Shaping a nanobody against a HigA antidote protein

The surface this nanobody covers is made of helices and their connecting loops, offering nonpolar side chains beside exposed backbone. It belongs to a bacterial addiction module antidote protein of the HigA family. None of these binders has been made or assayed: structures and outcomes alike are computed.

Target sequence: MTRKRNPSTPGDILKHEFMEPLSLTAYRVAKQTGLQPIHISEIIKGKRRITAETSLLLGKFLGTSATYWMDLQTSHDLRIAQREMADRLKAVMPYVA

Starting nanobody: QVQLQESGGGLVQPGGSLRLSCTASESSSSINWMGWYRQISGKERELVARIFAGDGSTDYSDSVKGRFTITRDNTKNTVYLQMNSLKRGDTAVYYCNALLIDGLDVEIIWGQGTQVTVSS

This is the structural model for those sequences.
Amino acid sequence: MTRKRNPSTPGDILKHEFMEPLSLTAYRVAKQTGLQPIHISEIIKGKRRITAETSLLLGKFLGTSATYWMDLQTSHDLRIAQREMADRLKAVMPYVA
Amino acid sequence: QVQLQESGGGLVQPGGSLRLSCTASESSSSINWMGWYRQISGKERELVARIFAGDGSTDYSDSVKGRFTITRDNTKNTVYLQMNSLKRGDTAVYYCNALLIDGLDVEIIWGQGTQVTVSS
């Protein structure tokens, strides 16, 4: 009887997979991207969504694709929704041509 | 599992040159970029140069532009850092690294580090 943890947010990925290995602070990420430090901090905490502007800027700075960060956001949203509406999804019948 | 093996460090006088190499243990479409970071004693790691696997574009830190050149030999899974006009301030441990992206899975991998010392 254990509740599964929520999937990693884009901010979790930013912090643990990029910032920690590359020795980057939120302040330095903000300075190099032109984003506000508070926005970076909120993204890390899972309190702020990734926008297209942010995805472009983080992608350029960190060397990912321009869409990588928005794709993480989309993947996270879908995983949460699939868990929360599992029964509702089971009720939807596929279209059979 | 991609591993990075690097070589080419050493002692050199100011104004001299060194060439670092870094070989990936296997070819991988997951490698998004390869490059070099350095750690000057008492400072945090900083980017030196990187080269993107897709279009071969390059990025350099301002401190090395015009003096260092990163190139890639795809036939050997190897990147090279040609370091010219070396200065005492270039003394550091140089780490090859790579960003691997497979779908949404990401990993940054590091070589063992090689010492570059610029001293007379």

Numbering is sequential along each chain and follows no antibody scheme. In the starting model, binder N32 and W33 (CDR1) and R50 (CDR2) hydrogen-bond to the target backbone at G63, L62 and K60. CDR3 covers target F18 and Y68, while framework Y37 and W110 lean on target L22. Each mutant is built from, and compared with, the best design so far, called the parent sequence.

1. Q: In CDR3, G103 grazes target Y68, and I108 rests on target F18 and L22. Does G103->A/I108->V improve binding, or is it a liability? A: It's a severe predicted liability, with no reliable placement on the target. The loop may need glycine's flexibility or isoleucine's reach.

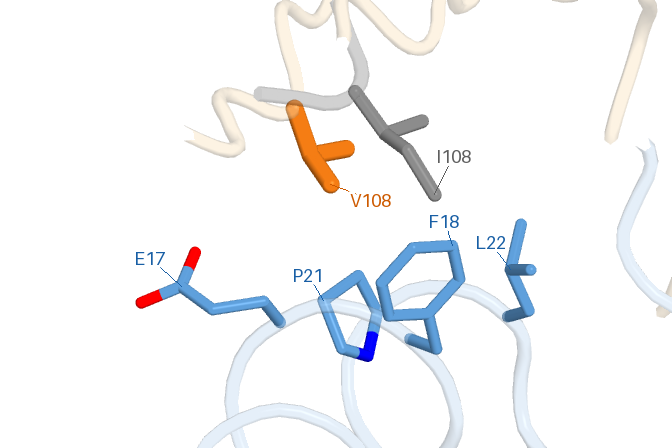
I108->V beside target E17, F18, P21 and L22, with the old side chain gray, the new one orange and target residues blue. Throughout, dashed lines are the polar contacts of just the one model drawn; the description keeps to bonds found in a majority of the models.

2. Q: Binder W33 hydrogen-bonds to the backbone of target L62 and lies against target G63, while binder I108 meets target F18 and L22. Is this binder improved by W33->F/I108->Y? A: It appears not; predicted binding worsens sharply, and no dependable complex emerges. Phenylalanine lacks tryptophan's ring NH donor, and tyrosine may be too bulky.

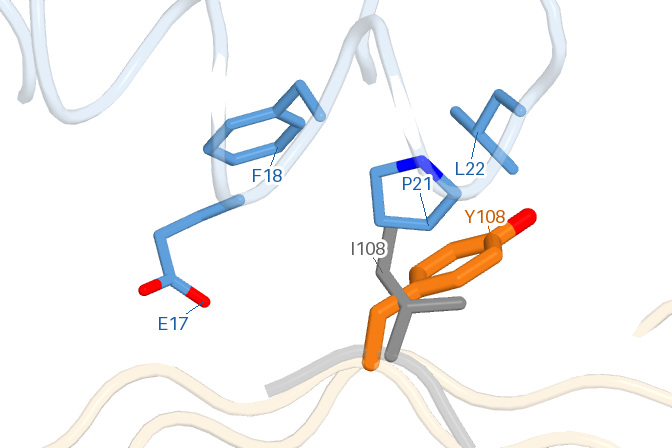
I108->Y laid onto the parent's pose, near target F18 and L22.

3. Q: In CDR2, R50 bonds to the backbone of target K60 and L62, and F52 covers target G63. Does R50->N/F52->V hurt binding? A: Yes, it badly hurts predicted binding, leaving the docking uncertain. The shorter side chains probably cannot reach that stretch of backbone.

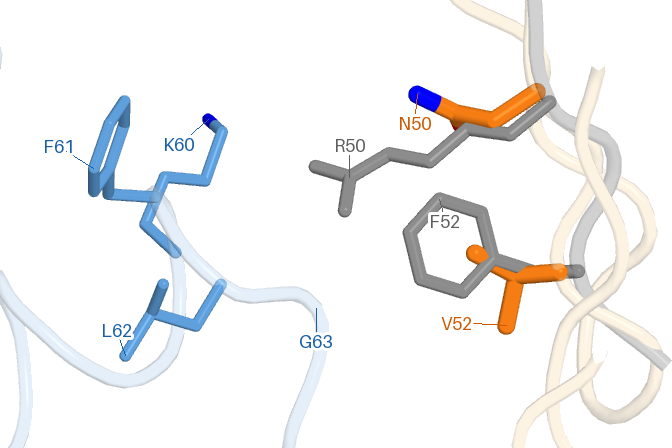
R50->N/F52->V laid onto the parent's pose, near target K60, F61, L62 and G63.

4. Q: Binder N32 bonds to target G63's backbone, and binder I108 touches target F18 and L22. Could you tell me whether N32->W/I108->P loses or gains affinity? A: It loses much of its predicted affinity and finds no convincing pose. Tryptophan may crowd the target loop, or proline may distort CDR3.

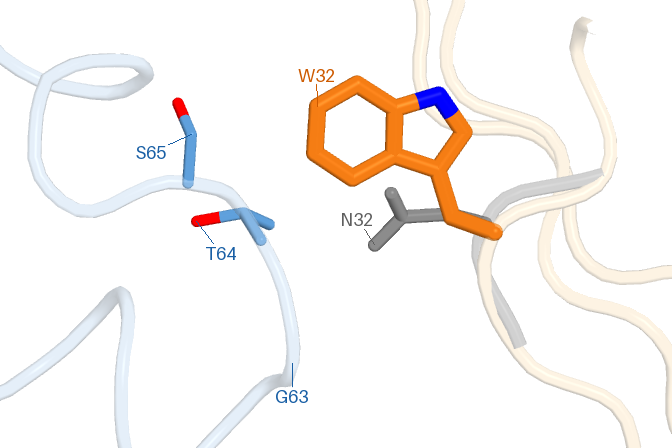
N32->W laid onto the parent's pose, near target G63, T64 and S65.

5. Q: A53 in CDR2 has no lasting target contact, while V106 in CDR3 touches target E17 and F18. Is A53->S/V106->A a better binder than the parent sequence? A: Yes, it's the better binder in the model and becomes the parent sequence. Binder S53 stays out of contact, A106 keeps target F18, and binder I108 trades target F18 for P21. A smaller residue at 106 may let CDR3 settle, although serine could also contribute.

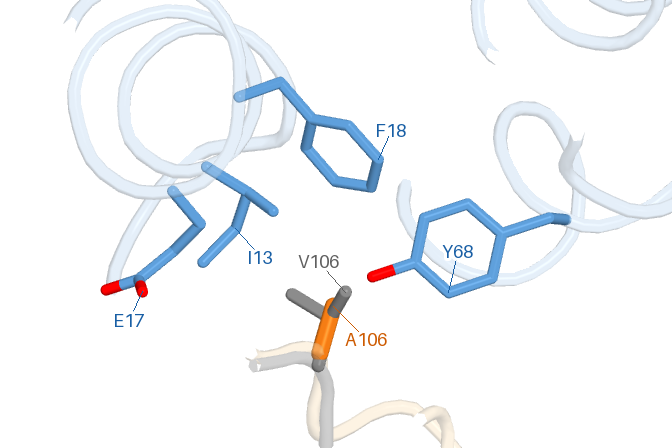
V106->A beside target I13, E17, F18 and Y68.

6. Q: In CDR3, L99 touches target F18, while L104 nestles against target Y68, D71 and L72, its backbone bonding to that tyrosine. Does L99->V/L104->G improve binding, or is it a liability? A: It's a major predicted liability, with no trustworthy pose. Trimming both leucines probably removes too much nonpolar packing.

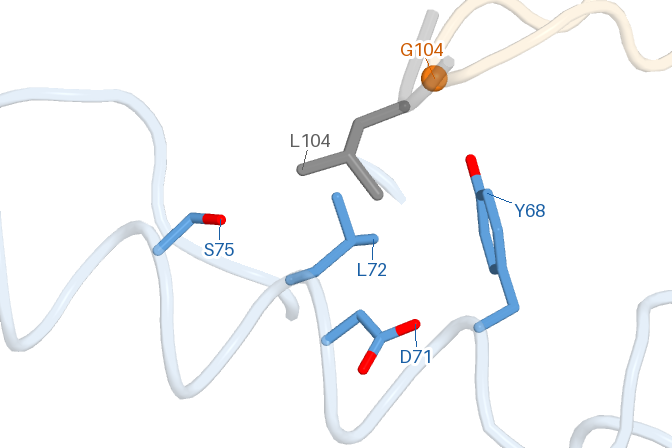
L104->G beside target Y68, D71, L72 and S75.

7. Q: Binder L104 sits on target Y68, D71 and L72, and binder I108 on target P21 and L22. Is this binder improved by L104->R/I108->F? A: It appears not; modelled binding is far worse. R104 keeps the backbone bond and touches target L72 and S75, while F108 spreads onto target E17 and F18 as well. That wider coverage may not repay the packing lost at target Y68 and D71.

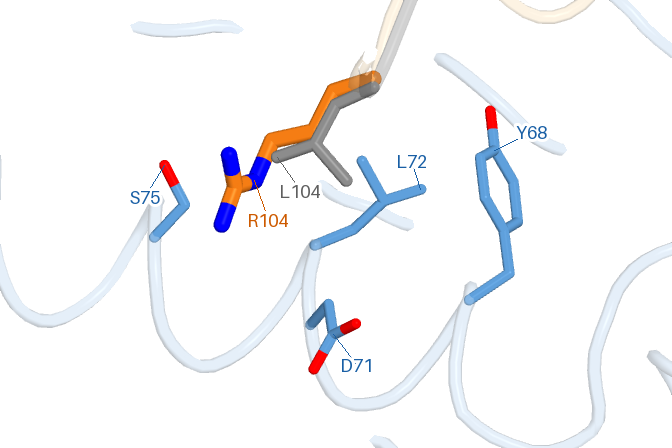
L104->R beside target Y68, D71, L72 and S75.

8. Q: Binder A106 touches target F18, and binder I108 touches target P21 and L22. Does A106->N/I108->L hurt binding? A: Yes, predicted binding suffers greatly. Both positions keep their partners and N106 adds a hydrogen bond to target Y68, but binder L104 stops packing against that ring. The new bond may come at the expense of the loop's fit.

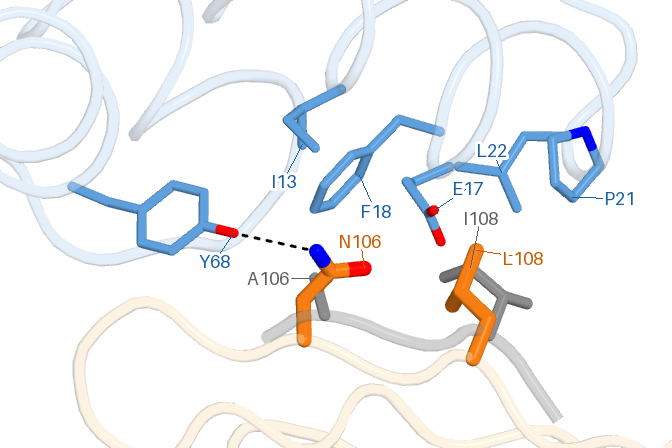
A106->N/I108->L beside target F18, P21, L22 and Y68.

9. Q: Binder F52 lies on target G63, and binder A106 on target F18. Does F52->Y/A106->V lose or gain affinity relative to the parent sequence? A: It loses predicted affinity heavily, and its placement becomes doubtful. The starting design docks with V106, so the added hydroxyl, or the combination, may be responsible.

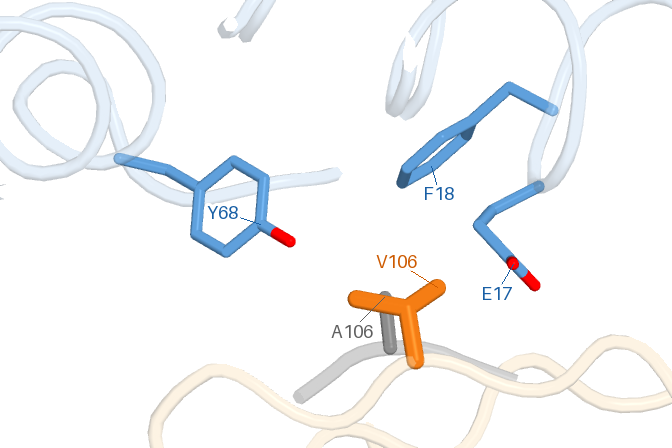
A106->V beside target E17, F18 and Y68.

10. Q: Binder R50 now bonds to the backbone of target K60 and F61, and binder L104 covers target Y68, D71 and L72. Is R50->S/L104->E the better binder? A: No, it's predicted to be poorer. S50 loses touch with the target. E104 keeps the backbone bond and target L72, adding a hydrogen bond to target S75 and a salt bridge with target R79. These gains apparently cannot offset losing arginine's bonds and some of leucine's packing.

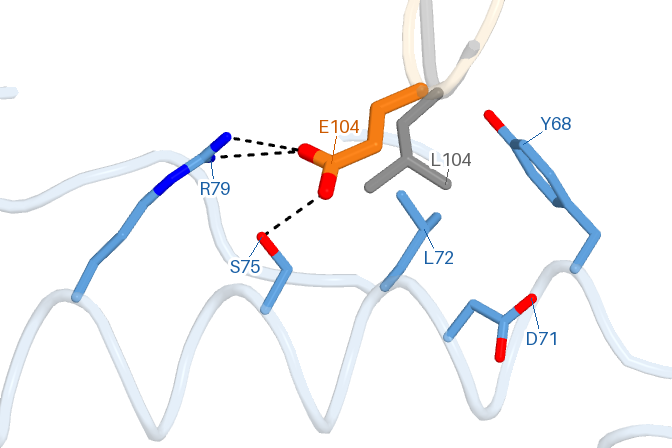
L104->E beside target Y68, L72, S75 and R79.

11. Q: Binder N32 bonds to target G63, and I101 in CDR3 rests on target T64 and Y68. Does N32->Q/I101->Q improve binding, or is it a liability? A: Neither; it's predicted to be about neutral. Q32 only skims the target, while Q101 bonds to target S65 and still touches target Y68. Binder L99 and A106 gain packing, but L104 lets go of target Y68, and I108 of target P21. Gains and losses seem to cancel, and the parent sequence stays.

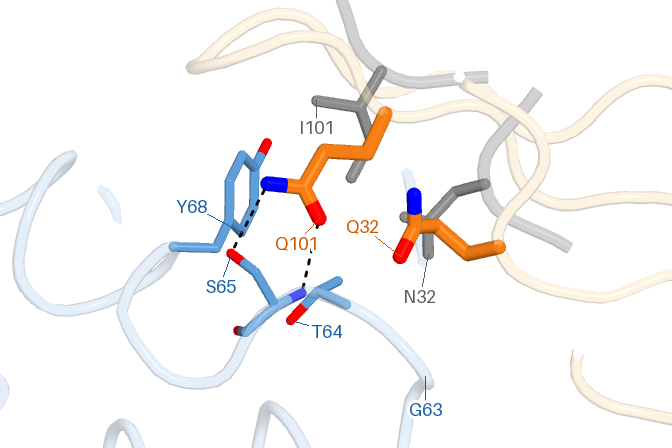
N32->Q/I101->Q beside target G63, T64, S65 and Y68.

12. Q: Binder A106 meets target F18, and binder I108 meets target P21 and L22. Is this binder improved by A106->S/I108->A? A: It appears not; computed binding falls steeply, without a credible complex. Too little nonpolar surface may remain to cover this patch.

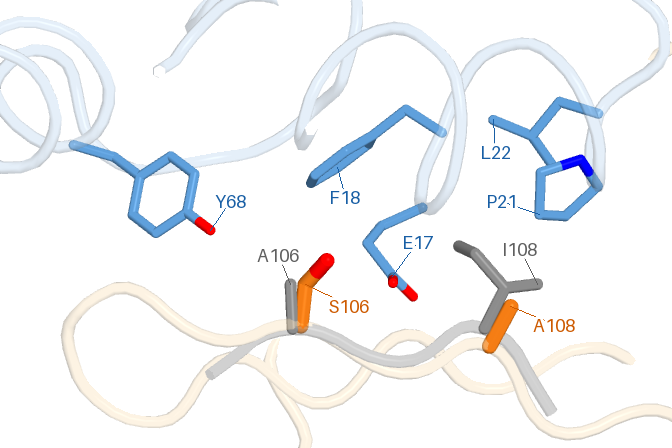
A106->S/I108->A laid onto the parent's pose, near target F18, P21 and L22.

13. Q: Binder L99 contacts target F18, and binder L104 contacts target Y68, D71 and L72. Does L99->R/L104->F hurt binding? A: Yes, it is expected to hurt severely, and the pose is unresolved. Burying a charge beside target F18 would be costly, and a rigid ring may not fit where leucine does.

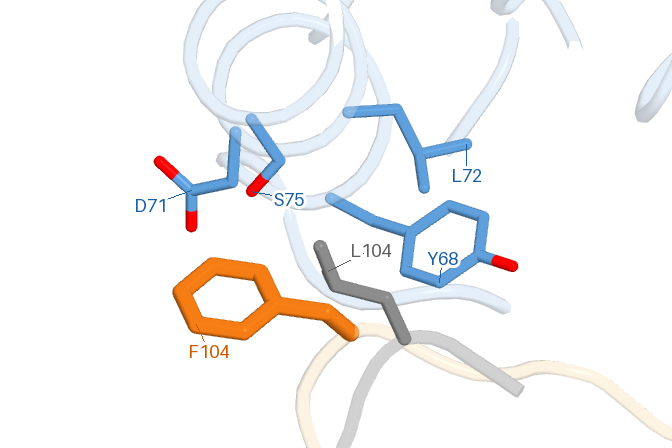
L104->F beside target Y68, D71, L72 and S75.

14. Q: Binder F52 covers target G63, and binder A106 touches target F18. Could you say whether F52->L/A106->T loses or gains affinity? A: It loses predicted affinity. L52 just brushes target G63, while T106 touches target E17 and F18 and bonds to target Y68. As with asparagine, a larger polar residue may fit poorly at 106 despite its hydrogen bond.

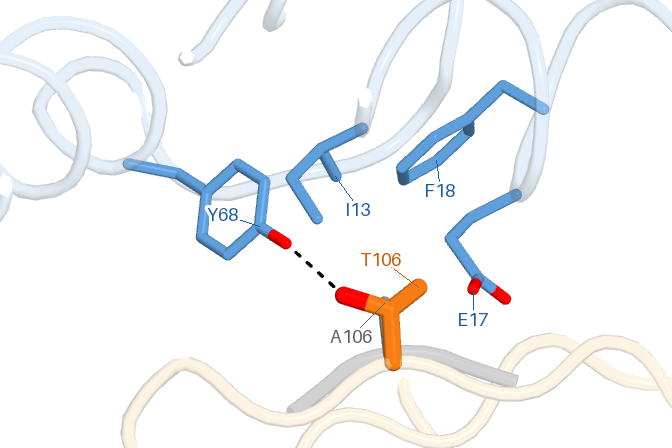
A106->T beside target I13, E17, F18 and Y68.

15. Q: Binder L99 rests on target F18, and binder I101 on target T64 and Y68. Is L99->I/I101->Q a better binder than the parent sequence? A: No, it's a far poorer one in the model, with no secure docking. Q101 is tolerated in mutant 11, so suspicion falls on isoleucine's branching near the backbone at 99, though nothing isolates it.

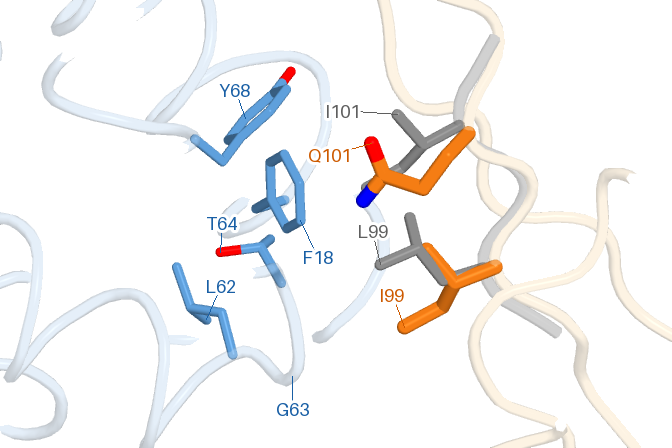
L99->I/I101->Q laid onto the parent's pose, near target F18, T64 and Y68.

16. Q: Binder N32 bonds to the target backbone at G63, and binder R50 does so at K60 and F61. Does N32->S/R50->V improve binding, or is it a liability? A: It's a predicted liability. The pose shifts: S32 meets target F18 and bonds to target L62's backbone, and V50 reaches target L22. Binder Y37 and W110 leave that leucine, and binder F52 leaves target G63. The original bonds may hold the nanobody in register.

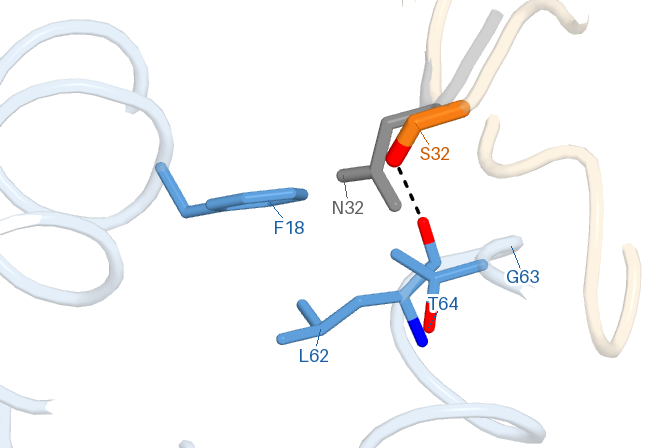
N32->S with the old binder laid onto the new pose, near target F18, L62 and G63.

17. Q: Binder F52 lies against target G63, while D105 in CDR3 has no persistent partner. Is this binder improved by F52->L/D105->S? A: It appears so; predicted binding improves, and this becomes the parent sequence. L52 makes no stable contact and S105 merely grazes target Y68, so contacts don't explain the gain. Since mutant 14 also carries L52, removing the charge at 105 may be what helps.

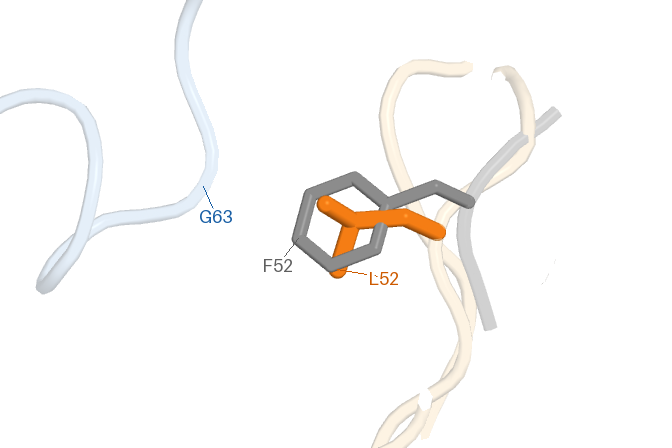
F52->L beside target G63.

18. Q: Binder L104 holds target Y68, D71 and L72, and binder S105 brushes that tyrosine. Does L104->Y/S105->G hurt binding? A: Yes, modelled binding drops sharply. G105 still skims target Y68, but Y104 loses both the packing and the backbone bond. An oversized ring or a looser loop may dislodge this part of CDR3.

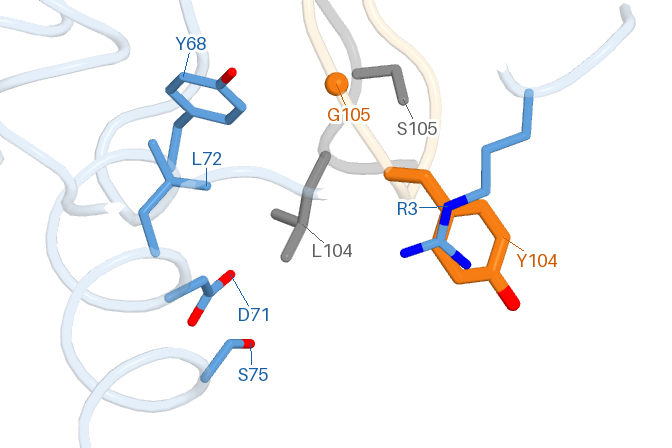
L104->Y/S105->G beside target Y68, D71, L72 and S75.

19. Q: In CDR2, neither L52 nor G54 consistently touches the target. Does L52->M/G54->S lose or gain affinity? A: Neither a clear gain nor a loss is predicted, so the parent sequence stays. M52 reaches target G63 while S54 remains free, suggesting that this packing adds little.

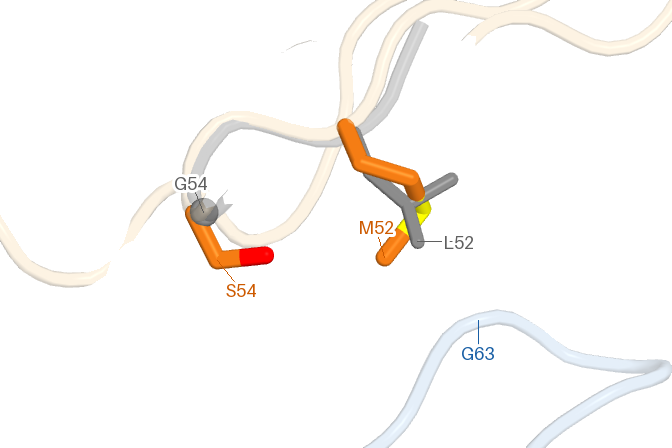
L52->M/G54->S beside target G63.

The best design is mutant 17, which carries F52->L/A53->S/D105->S/V106->A relative to the start. It is predicted to bind far better than the starting nanobody, with a confidently modelled interface.

Final sequence: QVQLQESGGGLVQPGGSLRLSCTASESSSSINWMGWYRQISGKERELVARILSGDGSTDYSDSVKGRFTITRDNTKNTVYLQMNSLKRGDTAVYYCNALLIDGLSAEIIWGQGTQVTVSS

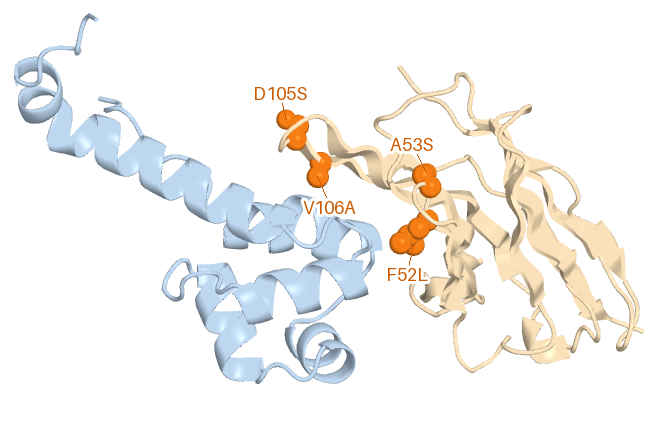
The final complex, with the target pale blue, the binder pale orange and side chains that differ from the start as orange spheres.

What does this target want? The predictions favor hydrogen-bond donors, binder N32, W33 and R50, along the target backbone from K60 to G63. They favor medium-sized aliphatic residues in CDR3: L99 on target F18, L104 against target Y68, D71 and L72, and I108 on target P21 and L22, with the framework rings of Y37 and W110 also covering target L22. Small side chains appear to suit binder positions 105 and 106. There is more latitude at 52, which accepts phenylalanine, leucine or methionine, and perhaps at 101.

The predictions disfavor shortening R50, replacing L99, L104 or I108, and enlarging A106, although paired replacements leave each one's share uncertain. In these models, a new hydrogen bond or salt bridge is no reason to give up existing packing.